# Minibinder variants against the HTH-type transcriptional repressor YtrA

The target was YtrA from Faecalibacterium: MGERFDMSRPIYAQIVERLKAKILAGVYPPSGHLDSVRDMAAAAGVNPNTMQRALAQLEAEGLVYTERTTGRFVTEDTALLEQLRDETARAMTAEYLEKMRGIGYGPAEAAKLMTGWETKESDSNE

The starting minibinder was: SSPREELLREATEVARRAFRRFREGKIDEKVLAYNLAYVLAKGMLTAEELLRFAREEGVSEEAFRRAYREGKKREETVKRHREEQ

Structure prediction before any mutation:
């Protein structure tokens, strides 16, 4: 089964979010050549037009650019990528803390849960 | 096979472009390593082929080996993310 999508939101917007995540993780590296629209659409289980729209949005945001005869590439602007990564991480942290407050965890308690998670991995005798 | 040949050609173009951009000073060694990880995750090219392309594009063997070593470390991470949810 291909990727699963939230049907209450536009599919292309969800693809944009997922492609951004891959770019930020370096899976699609800076300066890197993206797979063709057809291949990316097939992998995601979406219409090529939907994938094209997602890529156009990324291009409008400056994360992707096109070279006329060779295809699409991730930006070489690593400062932009680092800034976006930081902004994304901060937003995710804020969301985590807000949700934890909703079930009775203060920030210190929520932080202890995260620390315990890392300590468990550190203590696993890699 | 034509599909396999196409994948090999694409991987080759990605690798050669990355070496060229590095030689031109447009990307640094870390970015080159990330690009090599991406190419390695495709599974179409050997270390020997990549070194040959690096030489042809004017990248020193020493710079290639540093970037390749780092890219190899990232290969598993890239494969995991490409297999997506």

All structures and binding effects described here were computed rather than measured.

## R21M

Predicted affinity for the R21M mutant fell sharply. In the starting design, R21 on the binder's first helix formed a salt bridge with target E76, which neutral methionine cannot make. The mutant could not be placed reliably on the target, so its contacts were unknown. The starting design remained the baseline, the best design so far and the parent of the next mutant.

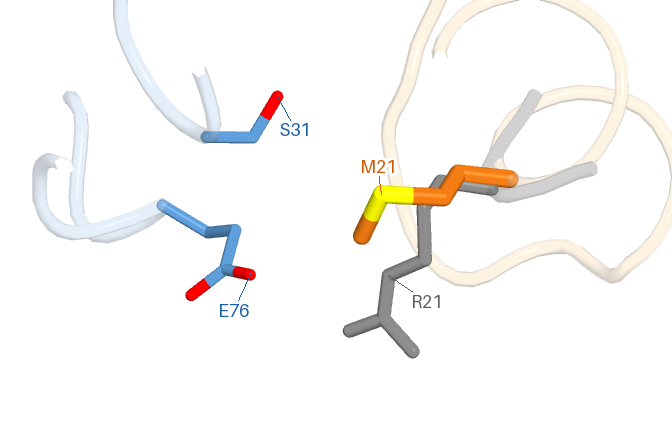
R21M near target S31 and E76, with the old side chain in gray, the new one in orange and target residues in blue. Only one of the repeated predictions is pictured each time, with dashes for its possible hydrogen bonds; the discussion ignores those that don't recur across predictions.

## R82L

For predicted binding, R82L was highly beneficial, and it became the baseline. On binder helix 4, arginine had paired with target D35, whereas leucine lay against target V27 and Y28. Covering this nonpolar patch was probably worth more than the salt bridge. Binder Y34 also gained contact with target P30, while binder Y38 lost its hydrogen bond to the target H33 backbone.

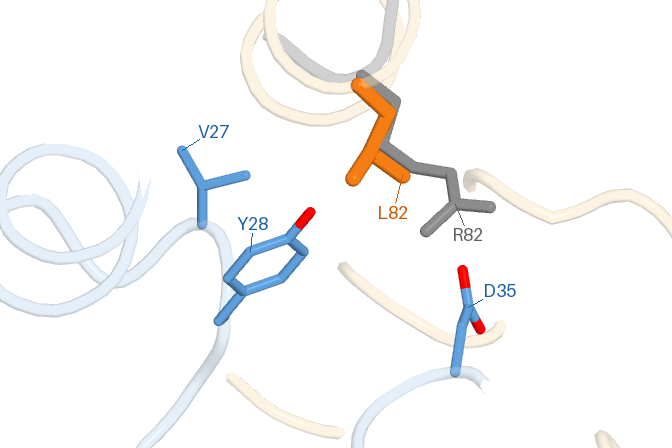
R82L with target V27, Y28 and D35.

## K42R

When K42R was made, modelled affinity slipped, and the change was dropped. The lysine on helix 2 had formed a salt bridge with target D35, but arginine only grazed that residue despite carrying the same charge. Contacts from binder L82 to target Y28 and from binder Q85 to target A43 also disappeared, suggesting that the bulkier group fitted less well.

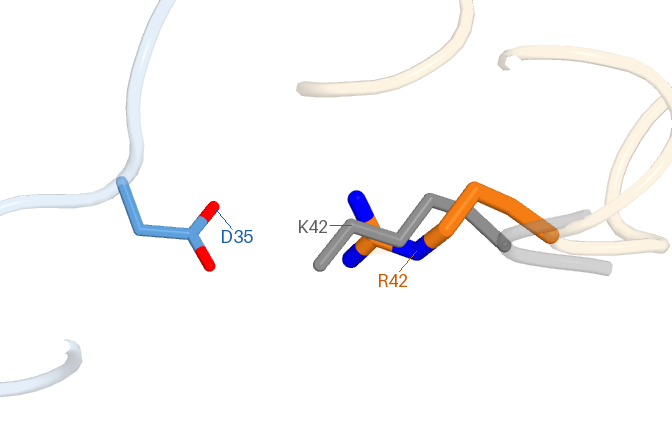
K42R beside target D35.

## E13F + K42G

In terms of predicted binding, E13F + K42G improved on the baseline, and both changes were carried forward. On helix 1, E13 had made no lasting contact, whereas phenylalanine settled against target H33, T70 and F73. Binder E10 gained a hydrogen bond to target H33, and G42 gave up the salt bridge to target D35. The aromatic packing plausibly outweighed that loss, although this mutant did not separate the two changes.

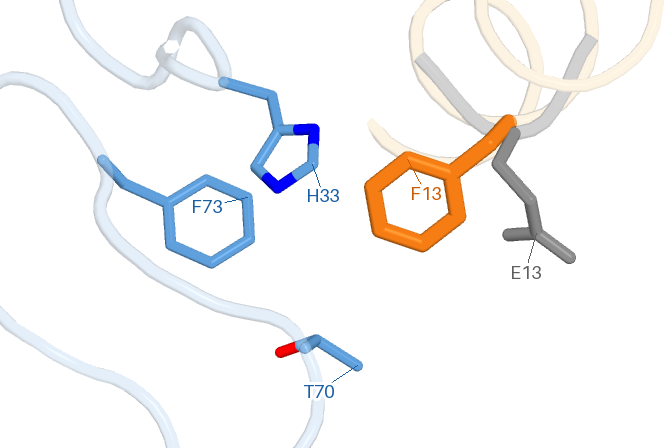
E13F with target H33, T70 and F73.

## V31I + H81L

Predicted affinity for V31I + H81L dropped steeply, and neither change was kept. On helix 2, I31 retained valine's contact with target P30 and also reached target T78. On helix 4, L81 touched target V27 as histidine had. Binder Q85 traded a backbone hydrogen bond with target K22 for a hydrogen bond to target Y28, which binder Y38 now also touched. These contacts did not explain so large a loss.

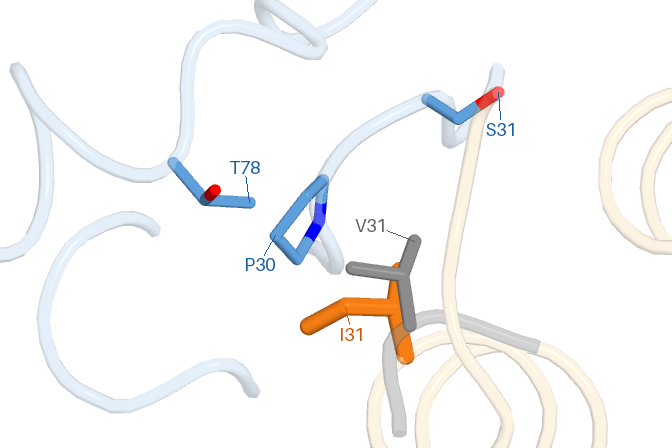
V31I with target P30, S31 and T78.

## R21Q + Y38F

R21Q + Y38F was very harmful to computed binding and was set aside. Q21 hydrogen-bonded to target S31 and E76 in place of the salt bridge, while F38 on helix 2 kept target P29 and added Y28. Binder R17 picked up a salt bridge to target E76, but binder I27 lost contact with it. Binder E10 lost its bond to target H33 and lay near the like-charged target D35. The rearrangement around target E76 may have been costly, though neither change was isolated.

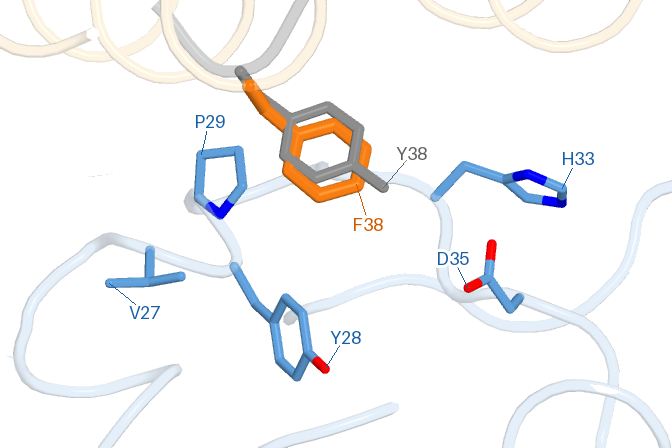
Y38F with target V27, Y28, P29, H33 and D35.

## R17Y

With R17Y, the binder's expected affinity fell a long way, so arginine stayed. From helix 1, R17 had hydrogen-bonded to target Y65 and to both the side chain and backbone of target S31. It had also paired with target E67 and rested on target F73. Tyrosine preserved only the last contact, presumably because its ring could not supply the charge and multiple hydrogen-bond donors of a guanidinium group.

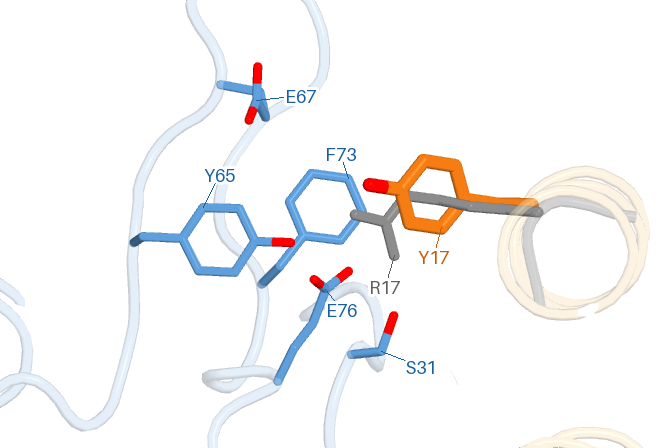
R17Y with target S31, Y65, E67, F73 and E76.

## F13I

In predicted binding, F13I was a large step backward from the baseline and was discarded. Phenylalanine had covered target H33, T70 and F73, but the shorter, branched isoleucine made no persistent contact. Binder E10 again lost its bond to target H33 and sat near target D35. New contacts from binder V14 to target H33 and binder R17 to target E76 apparently did not compensate.

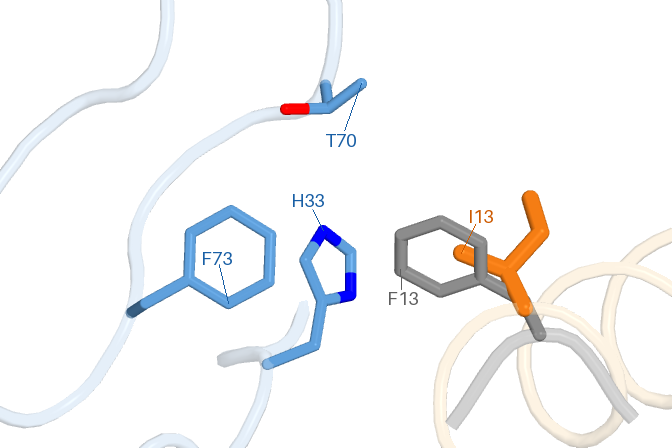
F13I with target H33, T70 and F73.

## F13K + V31Q

Predicted affinity for F13K + V31Q went down greatly, leaving the baseline unchanged. Both changes put polar side chains where nonpolar ones had packed, F13 against target H33, T70 and F73, and V31 against target P30. No dependable bound arrangement emerged, so the loss could not be traced to either position.

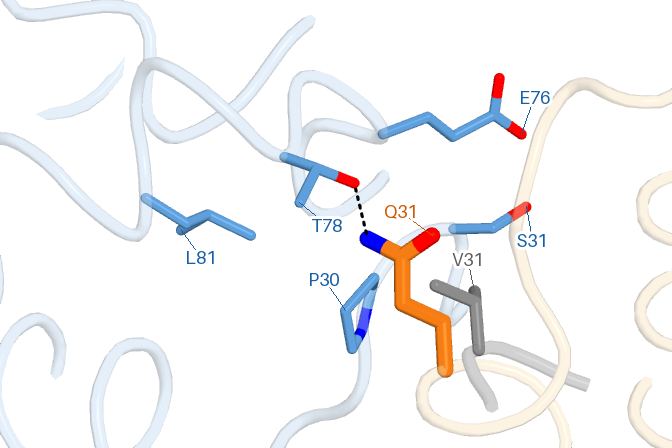
V31Q with target P30, S31, E76, T78 and L81.

## V14R

V14R was beneficial for modelled binding and joined the baseline. The valine on helix 1 had only brushed target H33. Arginine lay along that histidine, hydrogen-bonded to its backbone and formed a salt bridge with target D35, the acid once paired with binder K42 and R82. Its reach and charge seemed to suit this site. Binder Y38 also gained contact with target Y28, while binder Q85 lost its backbone hydrogen bond to target K22.

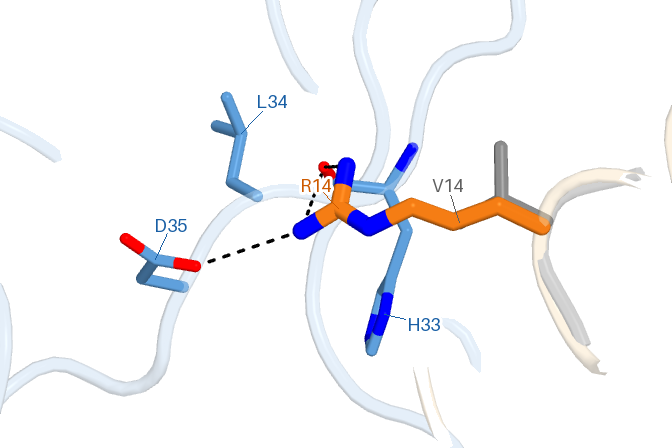
V14R with target H33, L34 and D35.

## N35T + H81Q

When N35T + H81Q was introduced, predicted affinity declined steeply, and the pair was rejected. N35 on helix 2 had rested against target P29 and hydrogen-bonded to the target P30 backbone, whereas threonine scarcely reached either. Q81 maintained the contact with target V27, and binder Y34 gained one with target P29. The missing backbone bond was a plausible cause, but an effect at binder position 81 could not be excluded.

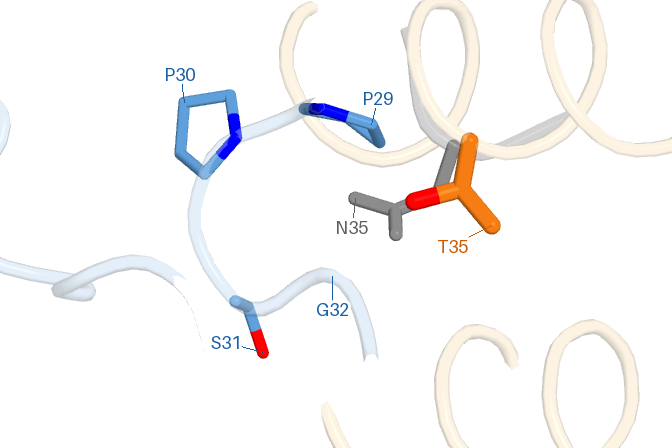
N35T with target P29, P30, S31 and G32.

## R14V + K72R

In terms of computed binding, R14V + K72R was a step back, so the baseline stood. Restoring valine removed the salt bridge to target D35, the bond to the target H33 backbone and most of the packing on that histidine. Position 72 on helix 4 made no stable target contact with either side chain. Given the earlier result for V14R alone, the reversion probably accounted for the loss.

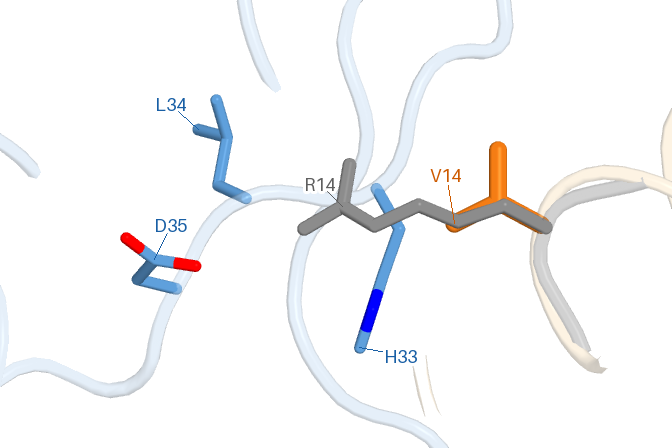
R14V with target H33, L34 and D35.

## R21A

Predicted affinity for the R21A mutant went down, and R21 was retained. Alanine made only glancing contact with target S31, and target E76 lost both its salt bridge and its packing with binder I27. This supported a role for the charge pair, though it did not explain why methionine had cost more in the starting design.

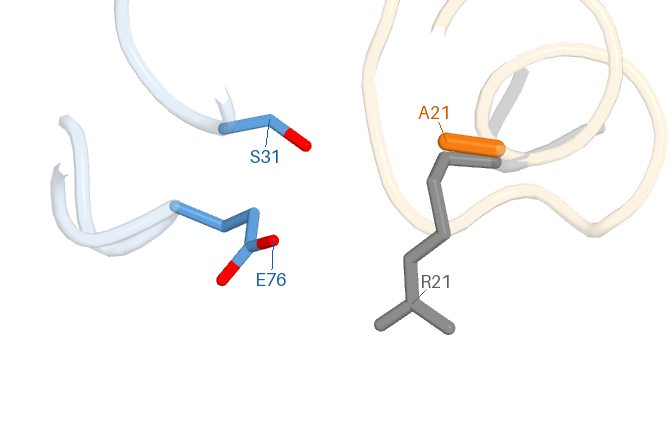
R21A with target S31 and E76.

## R17V + Y34W

R17V + Y34W was harmful to predicted binding and was not adopted. V17 still touched target F73 but lacked arginine's polar links to target S31, Y65 and E67. On helix 2, W34 lay against target P30, whereas tyrosine had met target G26. Binder E10, F13 and I27 lost their respective contacts with target H33, F73 and E76, and E10 sat near the target acids D35 and D39. The lost arginine network likely contributed, while tryptophan's own effect was unresolved.

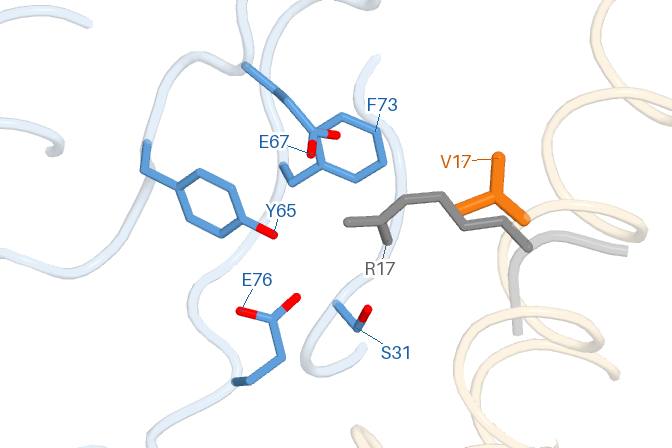
R17V with target S31, Y65, E67, F73 and E76.

## R17I + R21Y

With R17I + R21Y, modelled affinity plunged, and the baseline was unchanged. The pair removed the arginines that had bridged to target E67 and E76. The mutant had no trustworthy placement on the target, so its contacts could not be read, but the result agreed with the single changes at both positions.

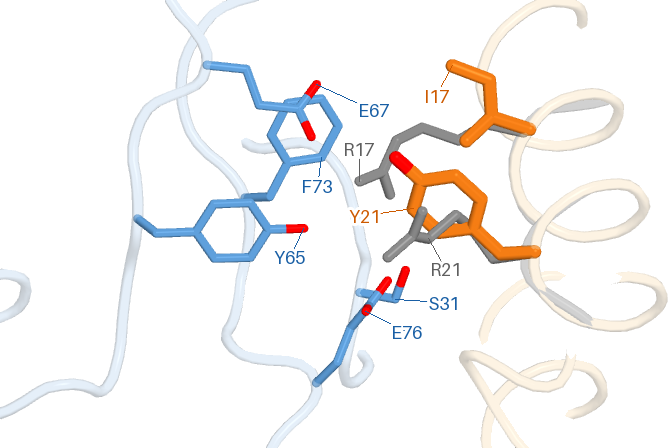
R17I + R21Y laid onto the baseline's pose, with target S31, Y65, E67, F73 and E76.

## R17L + Y38V

In predicted binding, R17L + Y38V fell far behind the baseline and was dropped. L17 kept only target F73, and V38 kept target P29 but lost Y28. The binder shifted, with R21 taking over hydrogen bonds to target S31 and Y65, while binder E10, F13 and I27 lost contact with target H33, F73 and E76, respectively. A neighboring arginine apparently could not make up for the combined losses.

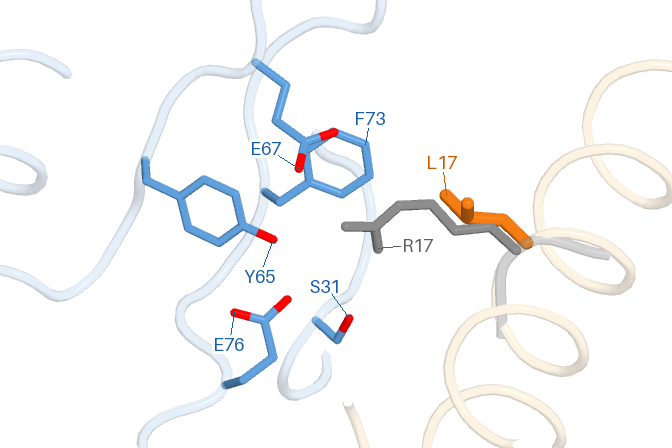
R17L with target S31, Y65, E67, F73 and E76.

## F13M

Predicted affinity for F13M decreased, so phenylalanine remained. Methionine reached target H33 but not T70 or F73, and binder E10 lost its hydrogen bond to that histidine. Together with F13I, this suggested that nonpolar character alone was insufficient and that the site favored a broad, flat ring.

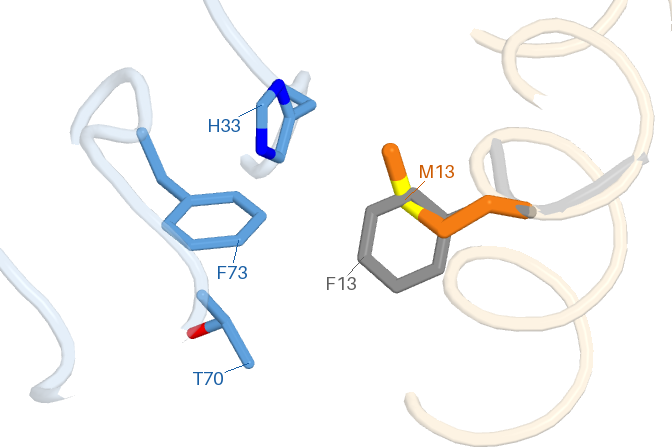
F13M with target H33, T70 and F73.

## Y38G + L82P

Y38G + L82P was severely harmful to expected binding, and neither change was retained. Binder Y38 had covered target Y28 and P29, and L82 had covered target V27 and Y28, but neither replacement held a contact. Binder Y34 and H81 also parted from target G26 and V27, respectively. Besides stripping away packing, glycine and proline may have destabilized their helices.

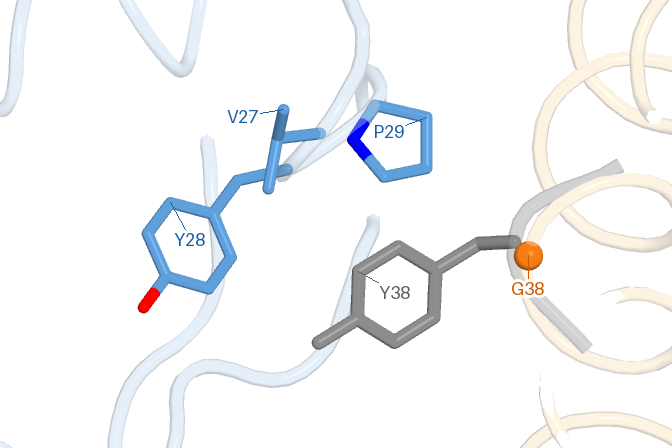
Y38G with target V27, Y28 and P29.

## Q85A

When Q85A was made, predicted affinity was essentially preserved, and the baseline kept Q85. This glutamine at the binder's C-terminus had leaned on target K22, while alanine made no regular contact. The interaction probably contributed little, as is common at a flexible chain end.

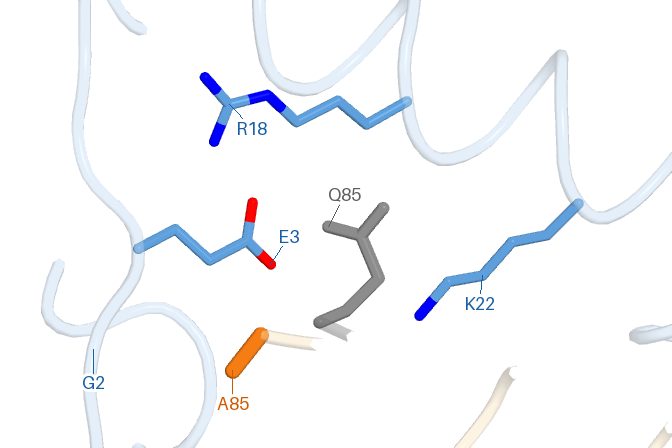
Q85A with target G2, E3, R18 and K22.

## E13F + V14R + K42G + R82L

The best design carried these four changes. It was predicted to bind far better than the starting design, and its interface was modelled with confidence.

Its sequence was: SSPREELLREATFRARRAFRRFREGKIDEKVLAYNLAYVLAGGMLTAEELLRFAREEGVSEEAFRRAYREGKKREETVKRHLEEQ

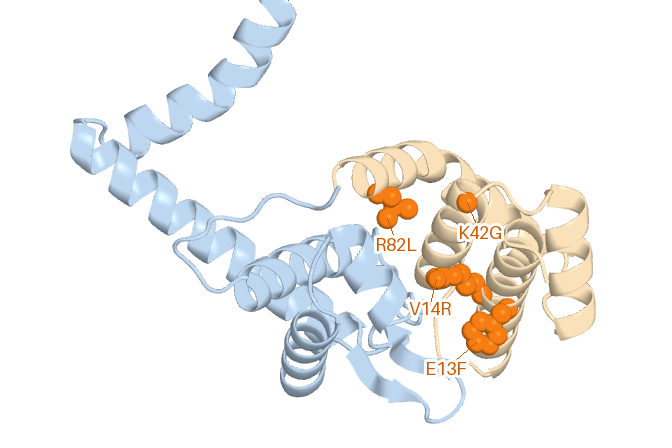
The final complex, with the target in pale blue, the binder in pale orange and the side chains that differ from the start as orange spheres.

## What the predictions favored

On binder helix 1, the predictions favored an aromatic ring alongside three arginines. F13 spanned target H33, T70 and F73, and R14 engaged target H33 and D35. R17 linked target S31, Y65, E67 and F73, and R21 paired with target E76. Single changes supported each of these choices.

Along target G26 to P30, the predictions mainly favored close packing. The clearest case was binder position 82, where leucine against target V27 and Y28 did far better than arginine. Binder V31, Y34, Y38 and H81 also lined this stretch, and N35 added a hydrogen bond to its backbone. These five were changed only in pairs, so their individual importance was less certain.

The predictions disfavored uncharged residues at binder positions 17 and 21, the non-aromatic replacements tried at 13, arginine in place of lysine at 42, and glycine at 38 combined with proline at 82. Binder position 85 tolerated alanine. Salt bridges seemed to matter according to their placement: the best predicted binder gave up those from positions 42 and 82 to target D35 and met that acid from position 14 instead.